# Substitutions in a nanobody against Msr0466

The target is the Msr0466 protein from Phyllobacteriaceae.

Target sequence: MTDDEMKAVFALRHVRARIMGVVDAREHKGAQIEDRYLGQAIAFIAQAPMDGFDVRAAVVLYGERGNESLRAQDCAQLWAKYGKTIAEN

Starting nanobody, numbered sequentially rather than by an antibody scheme: QWQLVESGGGLVQAGGSLRLSCTASGFTLTGPFMGWYRQTAGNEREWVAQIASGGSTSYADSVKGRFTISRDNAKNTVYLQMNSLKPEDTAVYYCATYPSIDDPDFSWGQGTPVTVSS

Predicted structure:
Amino acid sequence: MTDDEMKAVFALRHVRARIMGVVDAREHKGAQIEDRYLGQAIAFIAQAPMDGFDVRAAVVLYGERGNESLRAQDCAQLWAKYGKTIAEN
Amino acid sequence: QWQLVESGGGLVQAGGSLRLSCTASGFTLTGPFMGWYRQTAGNEREWVAQIASGGSTSYADSVKGRFTISRDNAKNTVYLQMNSLKPEDTAVYYCATYPSIDDPDFSWGQGTPVTVSS
Repeated sequence: MTDDEMKAVFALRHVRARIMGVVDAREHKGAQIEDRYLGQAIAFIAQAPMDGFDVRAAVVLYGERGNESLRAQDCAQLWAKYGKTIAEN
Repeated sequence: QWQLVESGGGLVQAGGSLRLSCTASGFTLTGPFMGWYRQTAGNEREWVAQIASGGSTSYADSVKGRFTISRDNAKNTVYLQMNSLKPEDTAVYYCATYPSIDDPDFSWGQGTPVTVSS
């Protein structure tokens, strides 16, 4: 992601988001992850591998009618740039 | 009003097949990701499969190679073709998509029950 793209996502950190495609790596079983704000979803996905989740298929959906999405690598970049600030109220 | 309606569940013997449908009304499927989840009594729902608007698909490891998700945009419908069914696939199956701005309390529908007998 470019710096301008990351800045645009940061500005939307308080919109609702849905997380799909997360797997519990120990059980090889898909997990349902609760809906949350976009910034909180980014934080979850960025930290999920350390918590025993496989996020290779993960997507964070947001925006009007779900037209915007982020993959795990996008979430990692955003987390590296903004840290806890992206997930704060 | 947005709605997703699941159908196609039933009773089937192990090794059998079923095709589930999820029909959307009030929105078009061309934009969003669509997903299938399943739930057994006393457990949390688990993600099973997803399909993007561009047609790319992903599956949980437990169903990979046996289940196929597809979409028919003309019918506003997403399918889950379930082959080589196992008793462990017994669950209520739900479809889901992005959160709706018109439904701030997104809730799961009734789903469609699948029972796989040995």

Every structure and binding outcome here is a computational prediction, not a measurement.

## Pro99Lys and Phe106Gln

Which direction does affinity move with Pro99Lys and Phe106Gln?

Prediction: Sharply downward. In the binder's CDR3, Pro99 rests against target Arg16, Ala17 and Arg18, while Phe106 grazes Arg18. The variant has no reliable pose. A lysine may be repelled by those arginines, though neither substitution is isolated. The starting design remains the template, the design that receives the next substitutions.

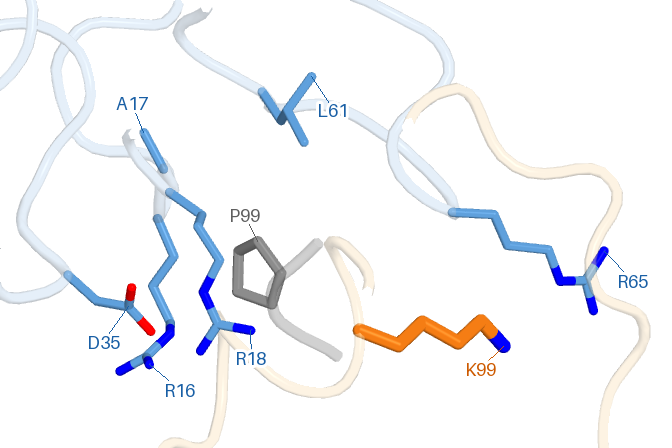
Pro99Lys on the template's pose near target Arg16 and Arg18, with the old side chain gray, the new one orange and target residues blue. The close-ups each come from a single predicted structure, whose polar contacts are dashed; only those that persist from model to model count as bonds in the text.

## Phe33Leu and Tyr98Ile

Do Phe33Leu and Tyr98Ile strengthen binding?

Prediction: No, binding gets much weaker. Phe33 in CDR1 covers target Val59 and Leu61, and Tyr98 in CDR3 meets target Leu61, Arg65 and Gly66. With both rings gone, no convincing complex forms, perhaps because smaller side chains cover this patch poorly.

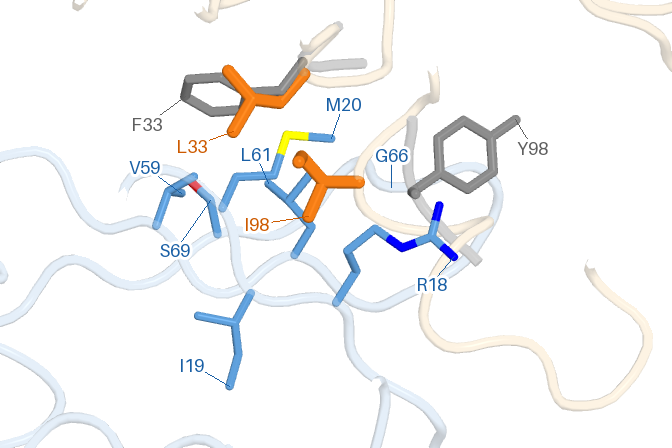
Phe33Leu and Tyr98Ile on the template's pose, near target Val59, Leu61 and Gly66.

## Thr97Trp and Pro99Trp

Would Thr97Trp with Pro99Trp hurt the binder's grip?

Prediction: Yes, severely. The backbone of binder Thr97 hydrogen-bonds to target Arg18, which Pro99 also touches. The variant cannot be placed with confidence; two bulky indoles may crowd this close approach.

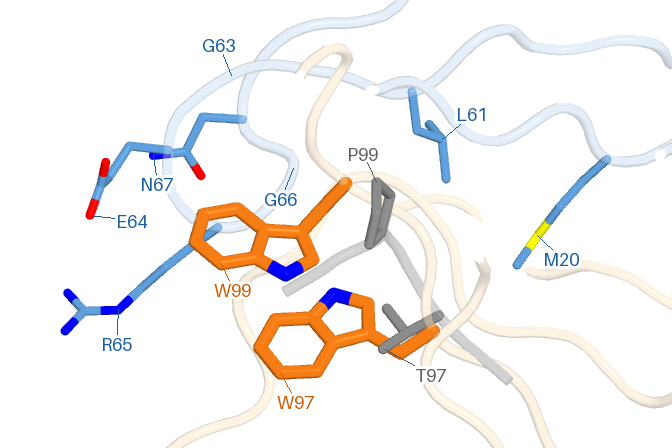
Thr97Trp and Pro99Trp on the template's pose, near target Met20 and Leu61.

## Gln50Asn and Ala96Ile

Where does affinity go with Gln50Asn and Ala96Ile?

Prediction: Downward. Gln50 in CDR2 hydrogen-bonds to the backbone of target Gly21 and Ala57, and binder Ala96 brushes target Arg18 and Met20. The new pose is uncertain. The shorter asparagine may fall short of its partners, or isoleucine may lack room.

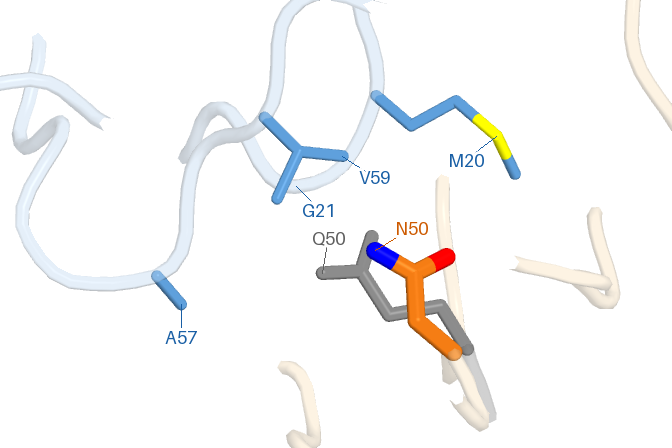
Gln50Asn near target Gly21 and Ala57.

## Gln50Tyr and Tyr98Met

Do Gln50Tyr and Tyr98Met tighten binding?

Prediction: No, it becomes far weaker. The binder gives up both the amide that bridges target Gly21 and Ala57 and a ring lying against target Leu61. Either loss could explain why no dependable pose emerges.

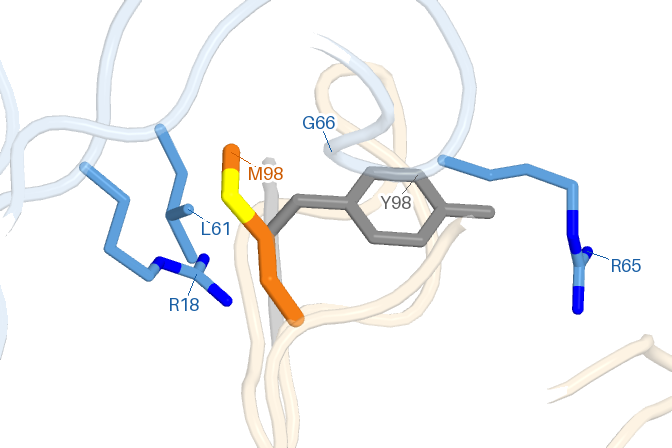
Tyr98Met near target Leu61, Arg65 and Gly66.

## Ser58Asn and Ile101Gln

Would Ser58Asn with Ile101Gln loosen the binder's hold?

Prediction: No, it would improve it. Ser58 in CDR2 only skims target Ala57, whereas Asn58 settles against it. In CDR3, Ile101 hardly reaches target Glu64, but Gln101 lies against target Arg16 and hydrogen-bonds to its backbone. Amides suit exposed backbone, and either new contact may contribute. Both substitutions enter the template.

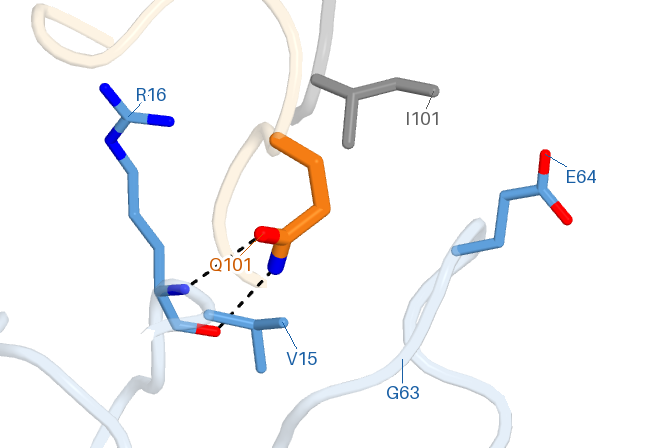
Ile101Gln near target Arg16 and Glu64.

## Thr30His and Phe33Pro

Which way do Thr30His and Phe33Pro move affinity?

Prediction: Steeply downward. In CDR1, Thr30 has no lasting target contact, while Phe33 sits on target Val59, Leu61 and Ser69. The variant's placement is unreliable. Proline is the likelier cause, since it removes the ring and constrains the backbone, but it is not tested alone.

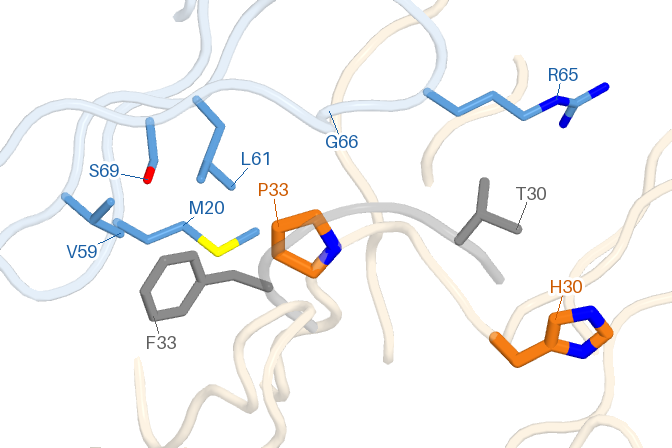
Thr30His and Phe33Pro with target Val59, Leu61 and Ser69.

## Pro99Glu

Does Pro99Glu strengthen binding?

Prediction: No, it weakens binding greatly. Binder Pro99 touches target Arg16, Ala17, Arg18 and Leu61. Glutamate could in principle pair with the arginines, yet no credible pose results. Proline's compact shape and rigid backbone appear to matter more than complementary charge.

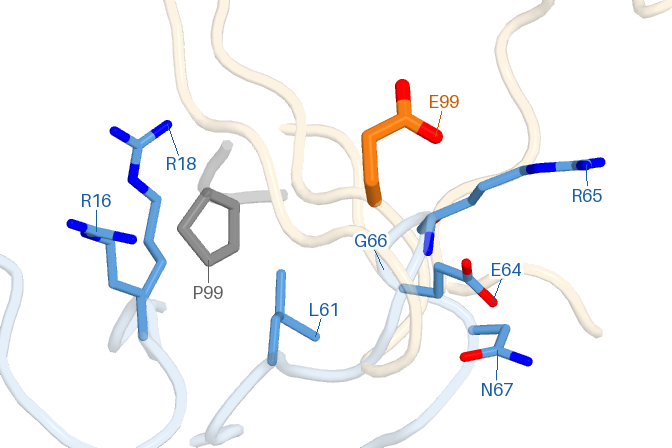
Pro99Glu on the template's pose, near target Arg16, Arg18 and Leu61.

## Tyr98Leu and Gln101Tyr

Would Tyr98Leu with Gln101Tyr hurt the grip?

Prediction: Yes, badly. Binder Tyr98 leans on target Arg65 and Gly66, and Gln101 bonds to the backbone of target Arg16. The variant finds no clear position, possibly because leucine lacks the flat ring or because tyrosine cannot stand in for the amide.

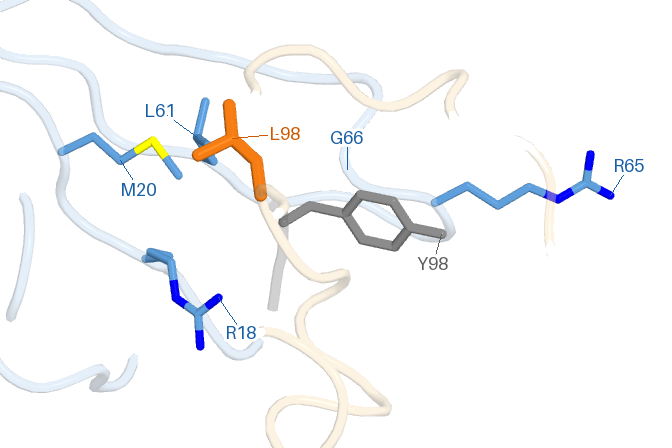
Tyr98Leu on the template's pose, near target Arg65 and Gly66.

## Thr97Glu

Which direction does affinity take with Thr97Glu?

Prediction: Far downward. Binder Thr97 bonds to target Arg18 through its backbone, which glutamate also has, so that contact does not explain the loss of a reliable pose. The small, branched threonine may help shape CDR3.

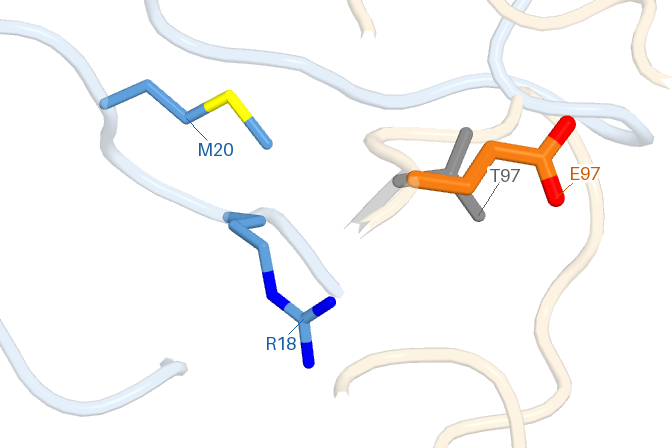
Thr97Glu on the template's pose, near target Arg18 and Met20.

## Phe106Lys

Does Phe106Lys make binding stronger?

Prediction: Yes, it does. Phe106 in CDR3 only grazes target Arg18, and Lys106 has no persistent target contact. However, binder Trp108 now rests against Arg18. The benefit may be indirect, with removal of the phenyl ring letting the arginine meet the indole. Lys106 joins the template.

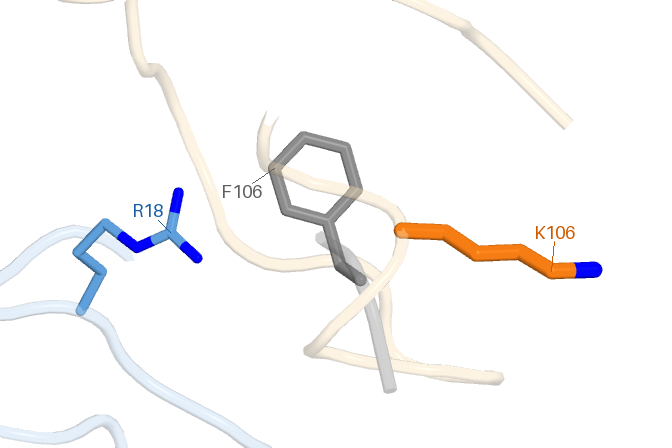
Phe106Lys with target Arg18.

## Pro99Glu on the Lys106 template

Would Pro99Glu hurt the grip with Lys106 in place?

Prediction: Yes, it would weaken it greatly. The binder loses the proline that fits against target Arg16, Ala17 and Arg18, and again has no trustworthy pose. The same result on two templates suggests that glutamate itself suits this position poorly.

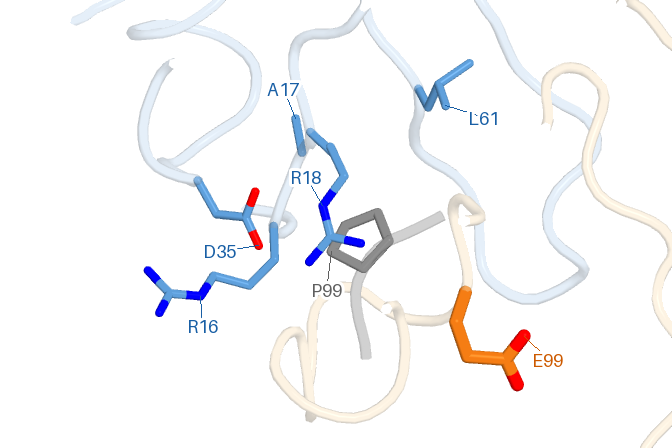
Pro99Glu on the template's pose, near target Arg16, Ala17 and Arg18.

## Tyr98Met and Pro99Met

Where do Tyr98Met and Pro99Met take affinity?

Prediction: Sharply downward. In this template, binder Tyr98 contacts target Leu61, Tyr62 and Gly66 and hydrogen-bonds to the backbone of Gly66 and Glu68. Binder Pro99 still meets target Arg16 through Arg18. Flexible methionines offer neither a hydroxyl nor rigidity, which may be why the pose becomes uncertain.

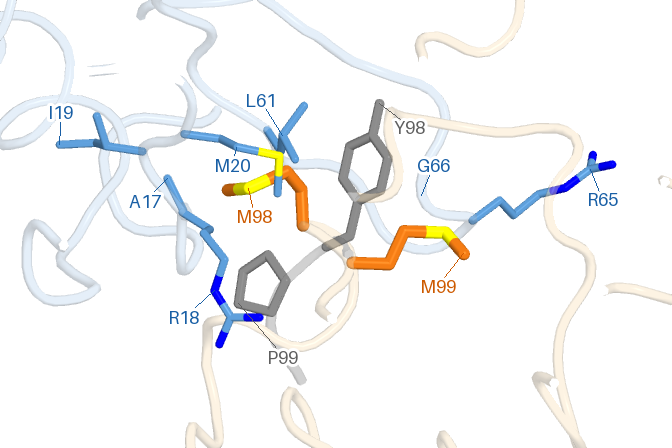
Tyr98Met and Pro99Met on the template's pose, near target Arg18, Leu61 and Gly66.

## Gln101Leu and Pro104Ile

Do Gln101Leu and Pro104Ile strengthen binding?

Prediction: No, binding gets weaker. Binder Leu101 touches target Gly66, giving up glutamine's hydrogen bond to target Arg16. Binder Ile104 loses proline's light contact with target Arg16 and Arg18, and binder Trp108 also leaves Arg18. A poorer fit around both arginines probably outweighs the new contact.

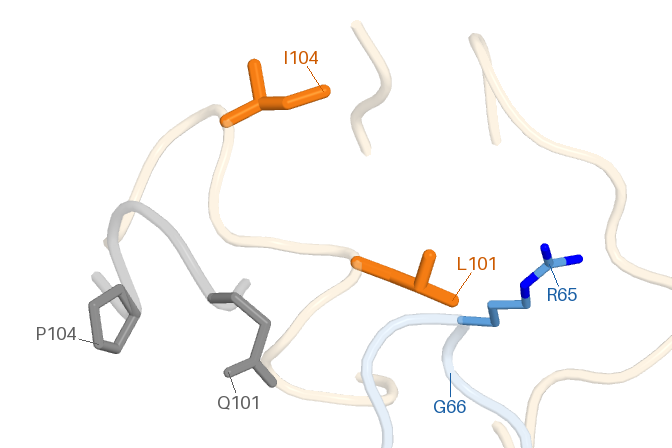
Gln101Leu and Pro104Ile with target Arg65 and Gly66, the old binder laid onto the new pose.

## Phe33Leu

Would Phe33Leu alone hurt the binder's grip?

Prediction: No, binding should hold about steady. Binder Leu33 keeps the contacts with target Val59 and Leu61 and trades Ser69 for Met20, so an aliphatic side chain seems sufficient on this hydrophobic patch. That points to Tyr98Ile, alone or in combination, as the trouble in the earlier pair. The template keeps Phe33.

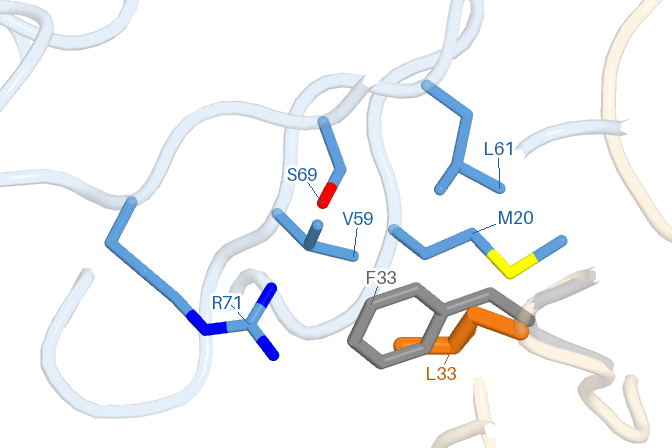
Phe33Leu near target Met20, Val59 and Leu61.

## Pro32Leu and Phe33Ile

Which way does affinity move with Pro32Leu and Phe33Ile?

Prediction: Upward. In CDR1, Leu32 sits against target Gly66, which proline scarcely reaches, while Ile33 retains only target Leu61 among phenylalanine's partners.

Framework contacts shift too. Binder Tyr37 and Arg45 let go of target Gln32, and binder Glu44 bonds to it through its backbone while touching the like-charged target Glu34. Leucine's longer reach may help, but these mixed changes single out no cause. Both substitutions are carried forward.

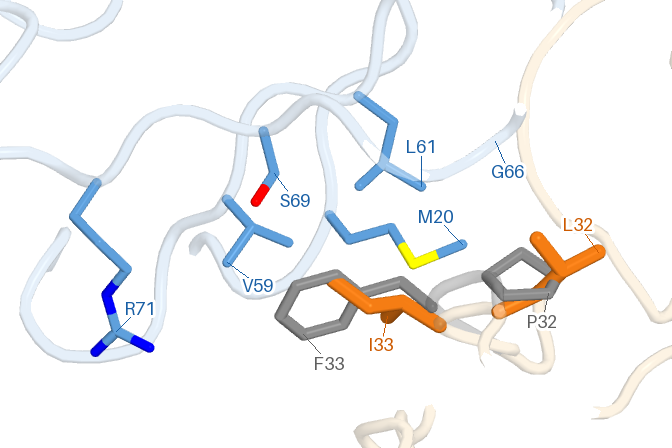
Pro32Leu and Phe33Ile near target Leu61 and Gly66.

## Gly35Leu and Tyr98Phe

Do Gly35Leu and Tyr98Phe improve binding?

Prediction: No, it gets much weaker. Binder Gly35 just reaches target Met20, and Tyr98 nestles among target Leu61, Tyr62, Gly66 and Glu68. No pose is convincing afterward. Leucine may not fit where glycine does, or the missing hydroxyl may matter.

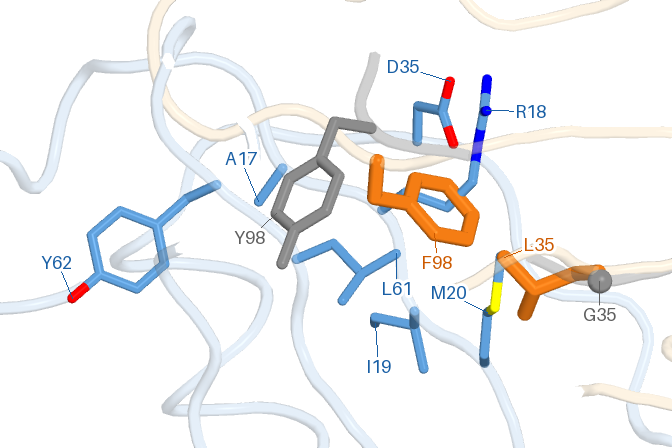
Gly35Leu and Tyr98Phe on the template's pose, near target Met20, Leu61 and Tyr62.

## Ser107Arg

Would Ser107Arg weaken the binder's hold?

Prediction: Yes, greatly. The backbone of Ser107 in CDR3 hydrogen-bonds to target Arg18, and the variant cannot be positioned reliably. A long, positive side chain may crowd or repel that arginine. The template keeps serine.

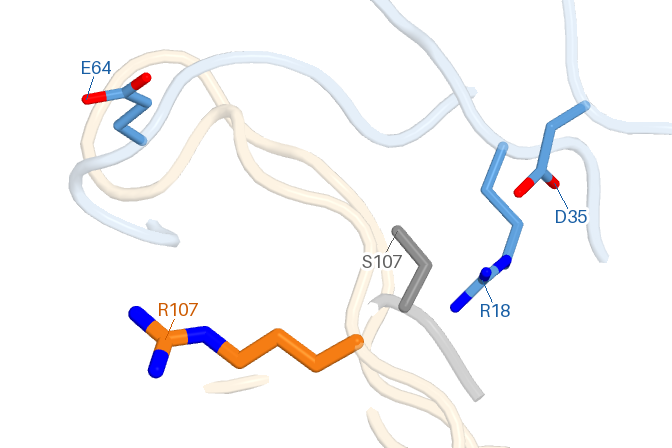
Ser107Arg on the template's pose, with target Arg18, Asp35 and Glu64.

## Ser58Asn, Ile101Gln, Phe106Lys, Pro32Leu and Phe33Ile together

The best design carries these five substitutions. Its interface is modelled with confidence, and it is predicted to bind far better than the start.

Final sequence: QWQLVESGGGLVQAGGSLRLSCTASGFTLTGLIMGWYRQTAGNEREWVAQIASGGSTNYADSVKGRFTISRDNAKNTVYLQMNSLKPEDTAVYYCATYPSQDDPDKSWGQGTPVTVSS

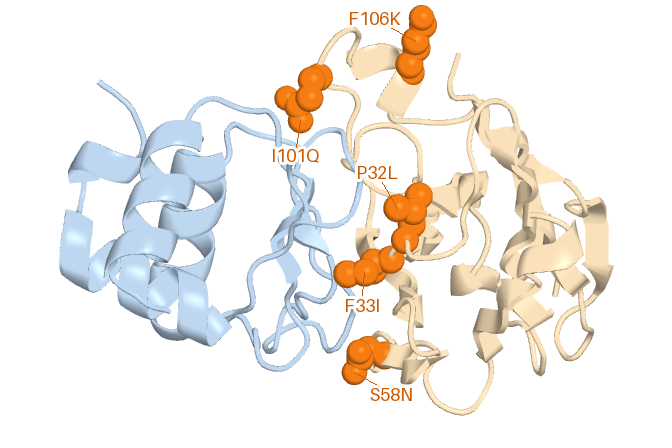
The final complex, with the target pale blue, the binder pale orange and side chains that differ from the start as orange spheres.

What does this target want from a binder? The predictions favor a CDR3 fitted closely around target Arg16 and Arg18. That means a rigid Pro99, small side chains at Thr97 and Ser107, whose backbones bond to Arg18, and an amide at Gln101 to reach the backbone of Arg16. They also prefer lysine to phenylalanine at binder position 106, possibly because Trp108 can then meet the target.

Around target Leu61 and Gly66, they favor binder Tyr98 and aliphatic side chains at positions 32 and 33. Every variant replacing Tyr98 fares far worse, although each carries a second substitution. In CDR2, the amides Gln50 and Asn58 engage target Ala57, while framework Tyr37 and Trp47, never varied here, lie against target Met20.

The predictions argue most directly against glutamate at binder positions 97 and 99 and arginine at 107. Paired substitutions also caution against bulk at 35, 96, 97 and 99, proline at 33, and replacing Gln50 or Gln101. Beside the target's arginines, preserving the loop's fit appears to count for more than adding an opposite charge.